Student: The target is an L,D-transpeptidase from Amycolatopsis, one of the enzymes that cross-link bacterial cell walls. The chosen site poses a mixed problem: greasy and aromatic side chains lie beside loops carrying charged and polar groups, so a binder has to satisfy both. Here are the sequences.

Target: MTTAPPPSSVSSAPKPTTSTPKKTTTTPKKTTTKPAASPAVPCTVTEGACVDISAKKAWLLSGGKVVYGPVSITTGRKGYPTPAGTFNVLYKEKMHYSKEFDDAEMPNSVFFYPGDAFHTGSLSTPSHGCVHLSSSASLKFFNTLGVGDPVQVVP
Starting binder, a 69-residue minibinder: QRFRVSREEIERILKEIREQFSGYKGLEKMLRELREALEELRRENPEKTKNEAISEAFKIWYENNDFAV

Folding the sequences together gives this model.
Amino acid sequence: MTTAPPPSSVSSAPKPTTSTPKKTTTTPKKTTTKPAASPAVPCTVTEGACVDISAKKAWLLSGGKVVYGPVSITTGRKGYPTPAGTFNVLYKEKMHYSKEFDDAEMPNSVFFYPGDAFHTGSLSTPSHGCVHLSSSASLKFFNTLGVGDPVQVVP
Amino acid sequence: QRFRVSREEIERILKEIREQFSGYKGLEKMLRELREALEELRRENPEKTKNEAISEAFKIWYENNDFAV
Repeated sequence: MTTAPPPSSVSSAPKPTTSTPKKTTTTPKKTTTKPAASPAVPCTVTEGACVDISAKKAWLLSGGKVVYGPVSITTGRKGYPTPAGTFNVLYKEKMHYSKEFDDAEMPNSVFFYPGDAFHTGSLSTPSHGCVHLSSSASLKFFNTLGVGDPVQVVP
Repeated sequence: QRFRVSREEIERILKEIREQFSGYKGLEKMLRELREALEELRRENPEKTKNEAISEAFKIWYENNDFAV
């Protein structure tokens, strides 16, 4: 049984237009506009650190301006929440070993709550309450934050 | 900024810590241990900033207590 052939496979694919000019980048000049106004950080402090648990981001602030960040973080897991609020840096230790967790390394520890600190840690696995940072970010936090500096954590 | 540690300053420091960390389980034990550290600083009669005194007391506390990860 032969039925009518399919319609012709008319392939008049138009040739790609070759007249797309390569544009040199002509950005509108806004050189008087300073770098994007400080990204809206969710914190009210003007100094120290800002942590946004929901966004998984943190910043360093000085003079009301973002001086570092956003950087990615992880925070406490269910049952071990990172406390929200405004705190101050309590104590710093270049390498802290957690006794509760078999001397787990906590490089660049900056404590802001009795059981919680910023330190180098996994950005993919929630912590037991600490704020995990990459190695480079935790070093920057450690070298920038001083005892007494504000740390604001927003949910 | 600098102060000589007195009993009045110790009580003020501990009151502020109690208020700031009211949700911390173990707060009362921590306050007792911080008081002991601050009293030792007072007996030595050092000139410290408030932040230095608090940090030194917490250094001792963190040497004996550790729950962070």

How does the starting design meet that surface?

Tutor: None of this has been checked at the bench; the structures and the outcomes alike are computed predictions. In the model, the binder's Phe21, Met30, Phe58, Trp61 and Tyr62 cover a greasy patch including the target's Phe87, Leu90, Tyr91, Phe111 and Pro114. Near the binder's C-terminus, Asp66 hydrogen-bonds to target His96 and to the backbone of Lys99, while the backbone of Val69 pairs with that of His128.

Student: The first round takes alanine 68 to arginine, in the C-terminal loop. What happens?

Tutor: Predicted affinity stays about level, so the parent sequence is unchanged. Ala68 only grazes the target, whereas Arg68 rests against Tyr80 and His128. Meanwhile, binder Gln20 loses its hydrogen bond to Asn88. Perhaps the gain and the loss offset each other.

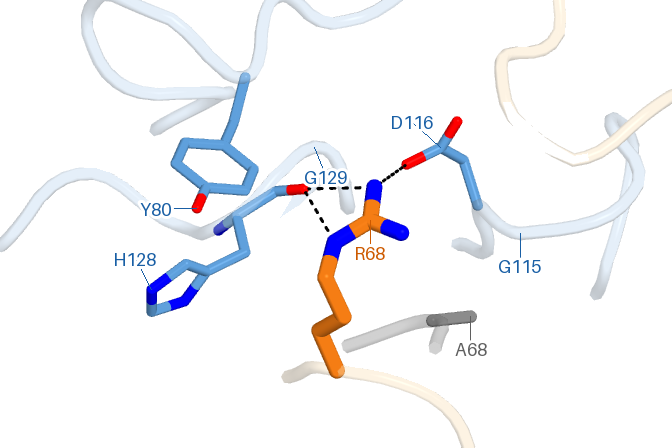
Alanine 68 to arginine, old side chain gray, new one orange and target residues blue (Tyr80, Gly115, Asp116, His128, Gly129), with the old binder laid onto the new pose. In every panel, a dashed line is a polar contact in that particular model; some don't hold up in repeat predictions, and the text doesn't count them.

Student: Next, lysine 59 to tyrosine, on helix 3?

Tutor: This version is less likely to bind, by the model, and is dropped. Both Lys59 and Tyr59 lie against target Tyr91, so the listed contacts don't explain the loss. An extra ring beside a target ring is evidently no guarantee of a gain.

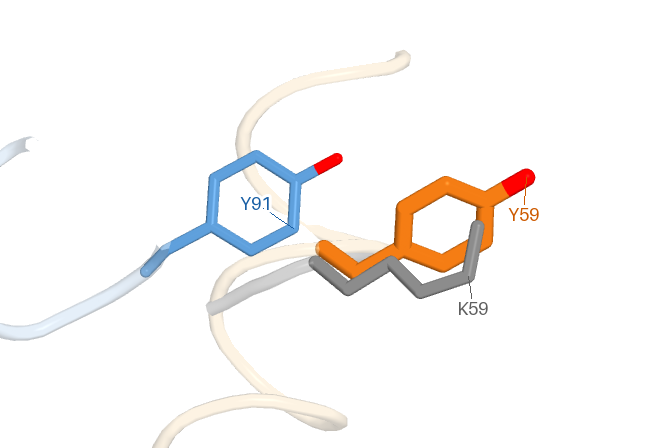
Lysine 59 to tyrosine beside target Tyr91.

Student: Now a double swap: phenylalanine 21 to tryptophan on helix 1, with aspartate 66 to glutamate in the C-terminal loop.

Tutor: A large predicted loss, so neither is kept. In the parent sequence, Phe21 sits among Phe87, Leu90, Tyr113 and Pro114, and Asp66 bonds to His96 and the Lys99 backbone. The model finds no dependable placement for the double variant, so its new contacts can't be read. Nor can the blame be divided between a bulkier ring and a longer acid.

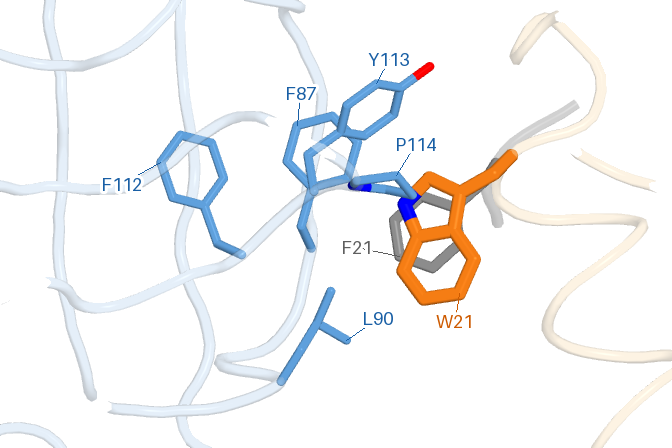
Phenylalanine 21 to tryptophan, with target Phe87, Leu90, Phe112, Tyr113 and Pro114.

Student: And methionine 30 to arginine, on helix 2?

Tutor: The modelled interface deteriorates badly, and methionine stays. Met30 rests on target Pro114; with arginine, the model no longer settles on a trustworthy pose. A likely reason is that a charged side chain is a poor substitute for a greasy one against proline.

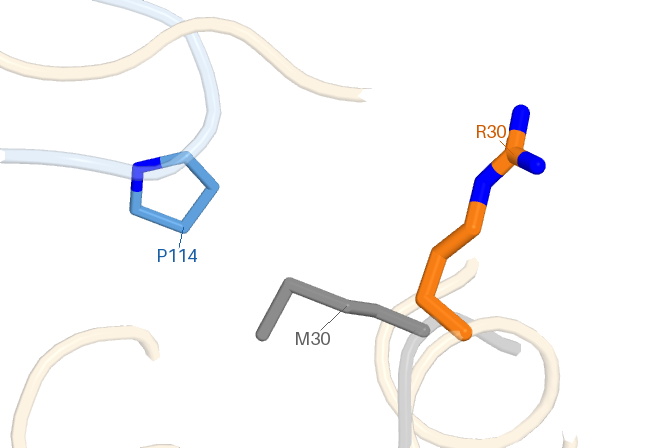
Methionine 30 to arginine near target Pro114, with the variant laid onto the earlier design's pose.

Student: Tryptophan 61 to tyrosine, on helix 3?

Tutor: It is expected to reduce affinity, so Trp61 remains. The tryptophan lies against Pro114, which the tyrosine only grazes. Gln20's hydrogen bond to Asn88 also disappears. Tyrosine's polar hydroxyl may suit this greasy spot poorly.

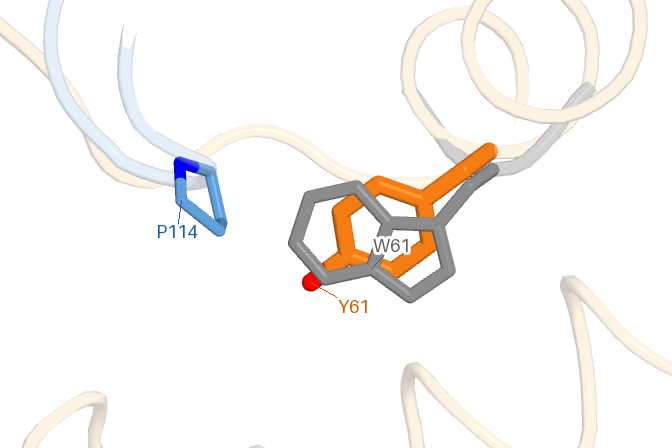
Tryptophan 61 to tyrosine beside target Pro114.

Student: Another pair: glutamate 63 to lysine, near the end of helix 3, and alanine 68 to proline in the loop after it.

Tutor: A predicted gain, and both swaps enter the parent sequence. Pro68 now packs against His128, where Ala68 made only glancing contacts, and Asp66 picks up a hydrogen bond to Ser98. At position 63, a backbone hydrogen bond to target Lys99 gives way to a slight touch. The added contact at 68 may help, but the two swaps were never separated.

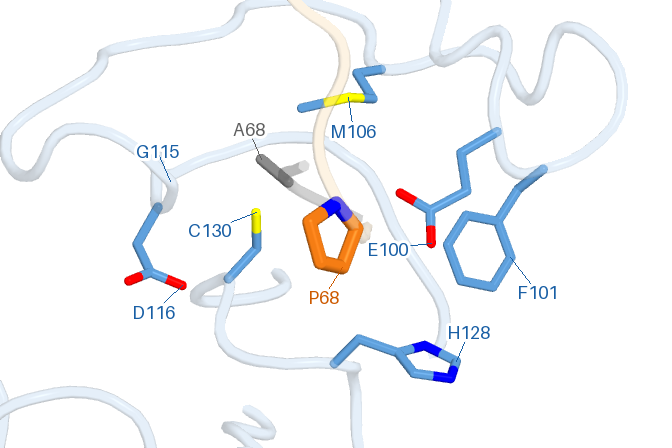
Alanine 68 to proline, with target Glu100, Phe101, Met106, Gly115, Asp116, His128 and Cys130.

Student: Lysine 48 to tyrosine, in the loop before helix 3?

Tutor: Predicted affinity barely moves, and Lys48 stays. Neither side chain makes steady contact with the target, which fits the flat result.

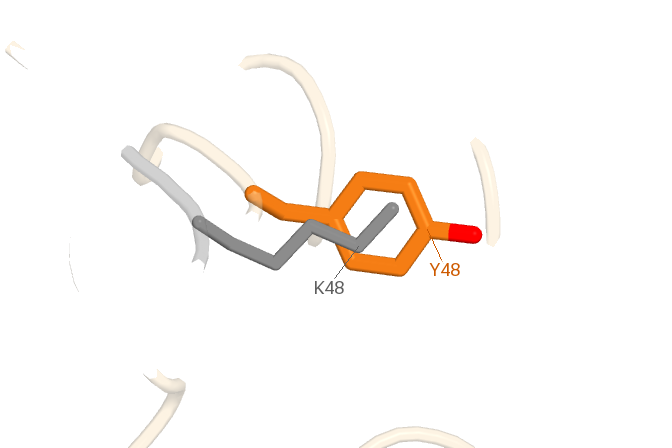
Lysine 48 to tyrosine, with no target residue close enough to be drawn.

Student: Then phenylalanine 58 to isoleucine on helix 3, together with phenylalanine 67 to lysine in the C-terminal loop.

Tutor: The modelled interface deteriorates, and both phenylalanines are retained. Ile58 still touches Leu90, as Phe58 did. Residue 67 keeps its backbone hydrogen bond to Ser98, but its side chain moves from Gly115 to Phe111. Binder Ser55 also loses its contact with Val147. Trading two aromatic rings for an aliphatic and a charged side chain may cost greasy contact, though the pair leaves each share unknown.

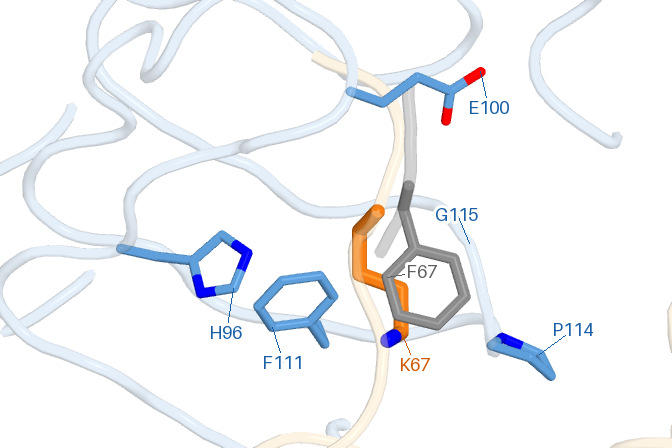
Phenylalanine 67 to lysine, with target His96, Glu100, Phe111, Pro114 and Gly115.

Student: Glutamine 20 to phenylalanine, on helix 1?

Tutor: Less likely to bind, by the model, so glutamine stays. In this parent sequence Gln20 lightly touches Thr86, Phe87 and Asn88. Phe20 packs more firmly on Phe87, and Tyr62 gains contact with Leu90, but Ser55 again loses Val147. Giving up a polar group next to Asn88 may outweigh the extra greasy contact.

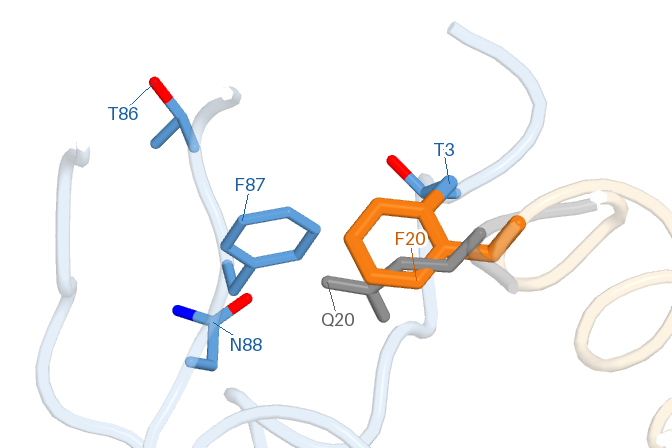
Glutamine 20 to phenylalanine, with target Thr3, Thr86, Phe87 and Asn88.

Student: Alanine 37 to proline, within helix 2? Proline is usually awkward inside a helix.

Tutor: Even so, predicted affinity rises, and Pro37 joins the parent sequence. Neither residue has steady contact with the target, and Asp66 actually loses its hydrogen bond to Ser98. The contacts therefore leave this gain unexplained.

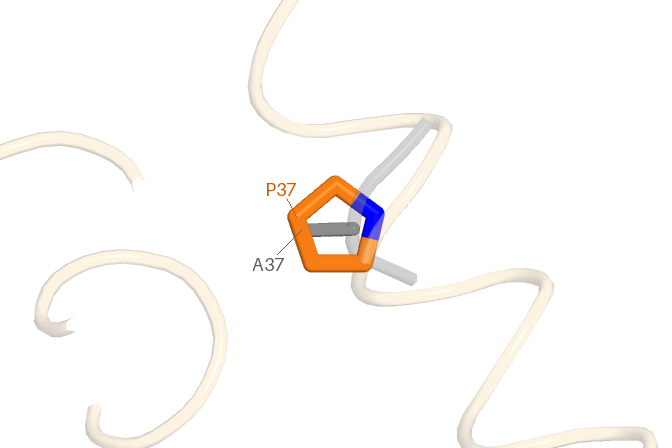
Alanine 37 to proline, with no target residue close enough to be drawn.

Student: Two swaps on helix 3: phenylalanine 58 to alanine and tyrosine 62 to arginine.

Tutor: A severe predicted loss; neither is carried forward. Tyr62 packs on Tyr91, Phe111 and Pro114, and its side chain bonds to the backbone of Tyr113 and Pro114. Arg62 keeps Tyr91 and Phe111 and adds a hydrogen bond to His96, but gives up Pro114 and those backbone bonds. Ala58 shifts from Leu90 to Tyr91. Asp66 regains its bond to Ser98, while Val69 loses Phe101. Losing two aromatic side chains at once probably hurts, in proportions we can't assign.

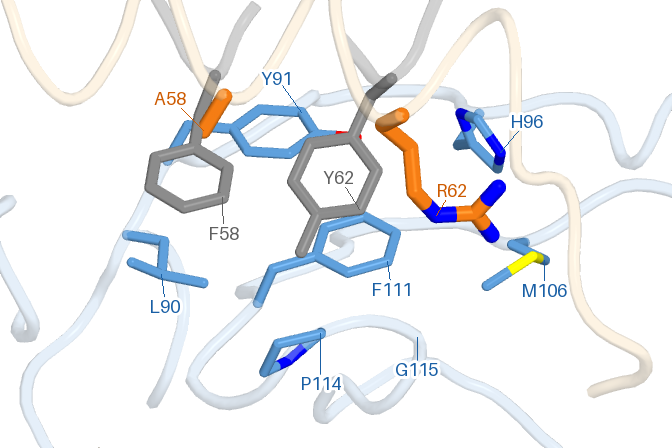
Tyrosine 62 to arginine and phenylalanine 58 to alanine, with target Leu90, Tyr91, His96, Met106, Phe111, Pro114 and Gly115.

Student: Back to tryptophan 61, this time to phenylalanine.

Tutor: This swap is expected to enhance affinity, and Phe61 becomes part of the parent sequence. Oddly, Phe61 only grazes Pro114, where Trp61 packed, and Lys63 loses a backbone hydrogen bond to Lys99. Tyr61 grazed Pro114 too, yet fared worse in its own round. The difference may be that phenylalanine has no polar group, though the two were tried in different parent sequences.

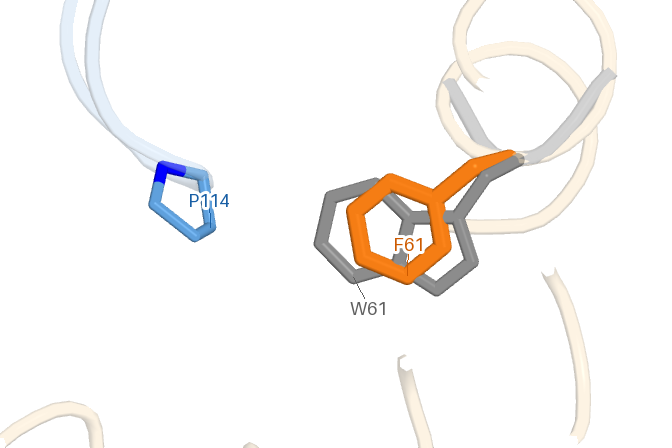
Tryptophan 61 to phenylalanine beside target Pro114.

Student: Proline 68 to histidine?

Tutor: Predicted affinity falls, so proline stays. His68 gains a hydrogen bond to Glu100 and keeps Phe101, but loses the packing on His128. One new polar contact apparently doesn't repay that loss.

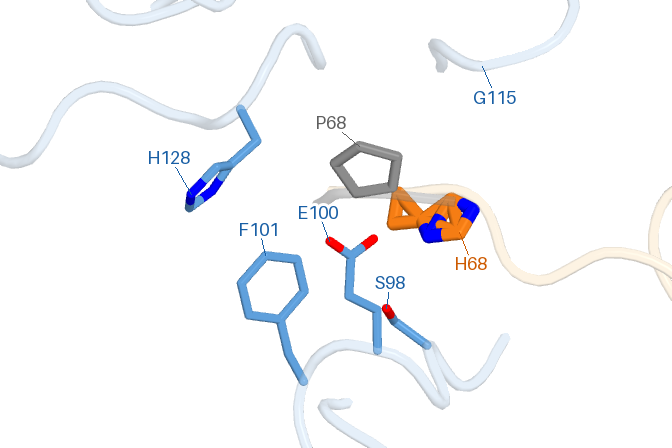
Proline 68 to histidine, with target Ser98, Glu100, Phe101, Gly115 and His128.

Student: Isoleucine 54 to alanine, on helix 3?

Tutor: A large predicted loss, and isoleucine remains. Ile54 merely brushes Leu90, and the smaller Ala54 has no steady contact. Lost greasy bulk is a plausible cause, but so slight a contact hardly accounts for so large a drop.

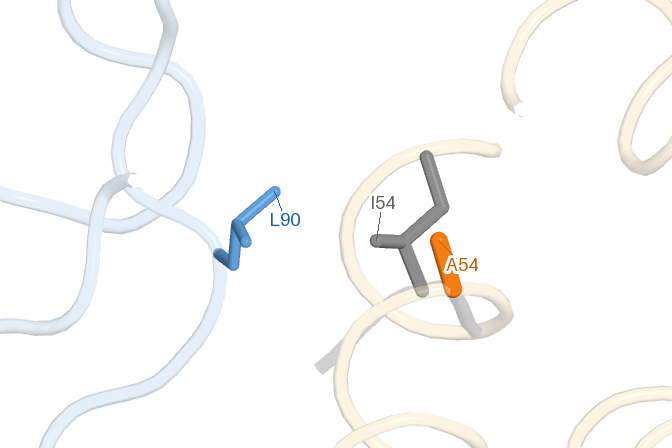
Isoleucine 54 to alanine near target Leu90.

Student: Phenylalanine 67 to tyrosine, which adds just a hydroxyl?

Tutor: The modelled interface is worse, and Phe67 is kept. Both versions pack on Pro114 and Gly115 and keep the backbone bond to Ser98. Asp66 even moves out of its close approach to the like-charged Glu100, so the contacts don't explain the decline.

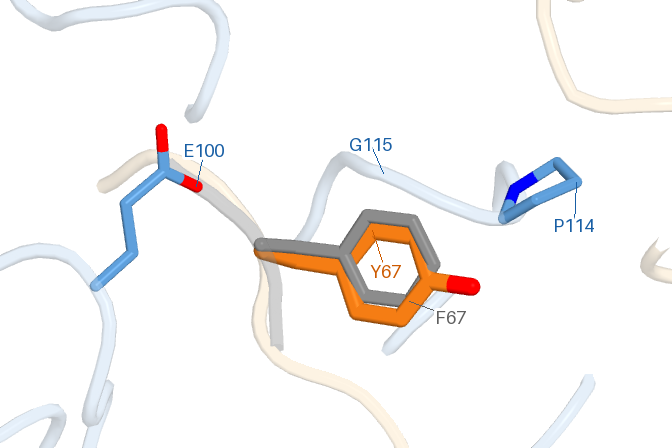
Phenylalanine 67 to tyrosine, with target Glu100, Pro114 and Gly115.

Student: Asparagine 51 to glycine plus phenylalanine 58 to tryptophan, both on helix 3?

Tutor: Far less likely to bind, by the model; both are rejected. Trp58 still packs on Leu90, but Gly51 lacks the side chain that touched Val147, and Ser55 loses Val147 as well. That lost contact may contribute, though the swaps can't be judged separately.

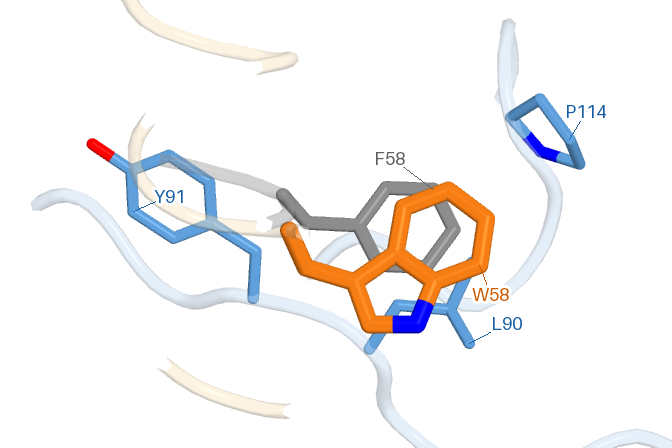
Phenylalanine 58 to tryptophan, with target Leu90, Tyr91 and Pro114.

Student: And tyrosine 62 to glutamate, on its own?

Tutor: Predicted affinity drops sharply, and tyrosine stays. Glu62 keeps Tyr91 and Phe111 but loses Pro114, and its side chain bonds to the backbone of Gly115 instead of Tyr113 and Pro114. New contacts appear nearby: Ser55 with the Leu90 backbone, Phe58 with Tyr91 and Lys59 with Glu93. They don't rescue it, which suggests that the aromatic ring matters here.

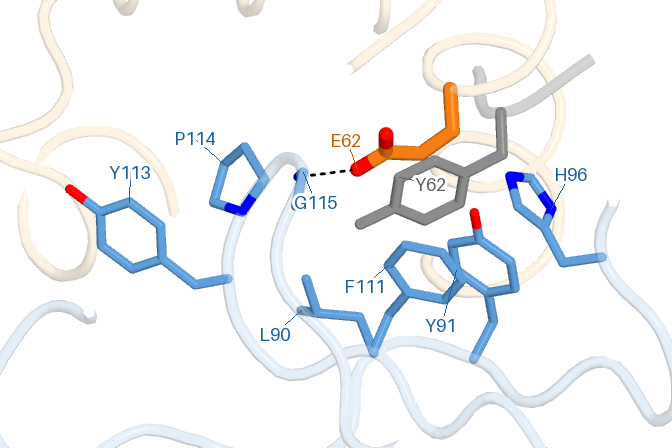
Tyrosine 62 to glutamate, with target Leu90, Tyr91, His96, Phe111, Tyr113, Pro114 and Gly115.

Student: So where do we finish?

Tutor: With the parent sequence as it now stands, carrying lysine 63, proline 68, proline 37 and phenylalanine 61. It is predicted to bind far better than the starting design.

Final binder: QRFRVSREEIERILKEIREQFSGYKGLEKMLRELREPLEELRRENPEKTKNEAISEAFKIFYKNNDFPV

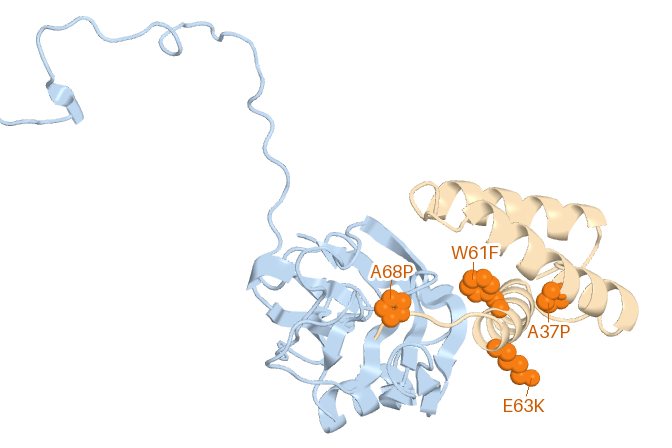
The whole final complex, with the target pale blue, the binder pale orange and the side chains that differ from the start shown as orange spheres.

Student: What does this target want from a binder?

Tutor: The predictions favor a greasy, largely aromatic face on helix 3. Tyr62 is the clearest case: it combines a ring with a polar hydroxyl, and glutamate alone costs a great deal. Position 61 favors phenylalanine over tryptophan, and tyrosine did worse than tryptophan. Ile54 should keep its bulk. Phe58 is worth keeping, although its replacements were only tried alongside other swaps.

Elsewhere, Met30 should stay greasy against Pro114, and Gln20 should stay polar near Asn88. Phe67 is better left without a hydroxyl. Proline at 68 is preferred to histidine, though its original gain was shared with lysine 63. Phe21 and Asp66 make many contacts, but they were only changed together, so their separate worth remains open.

What to avoid is a charge in place of Met30 or Tyr62, or the assumption that every added contact helps. Phe20 and His68 each gained one and still fell back, while Pro37 improved the prediction without touching the target.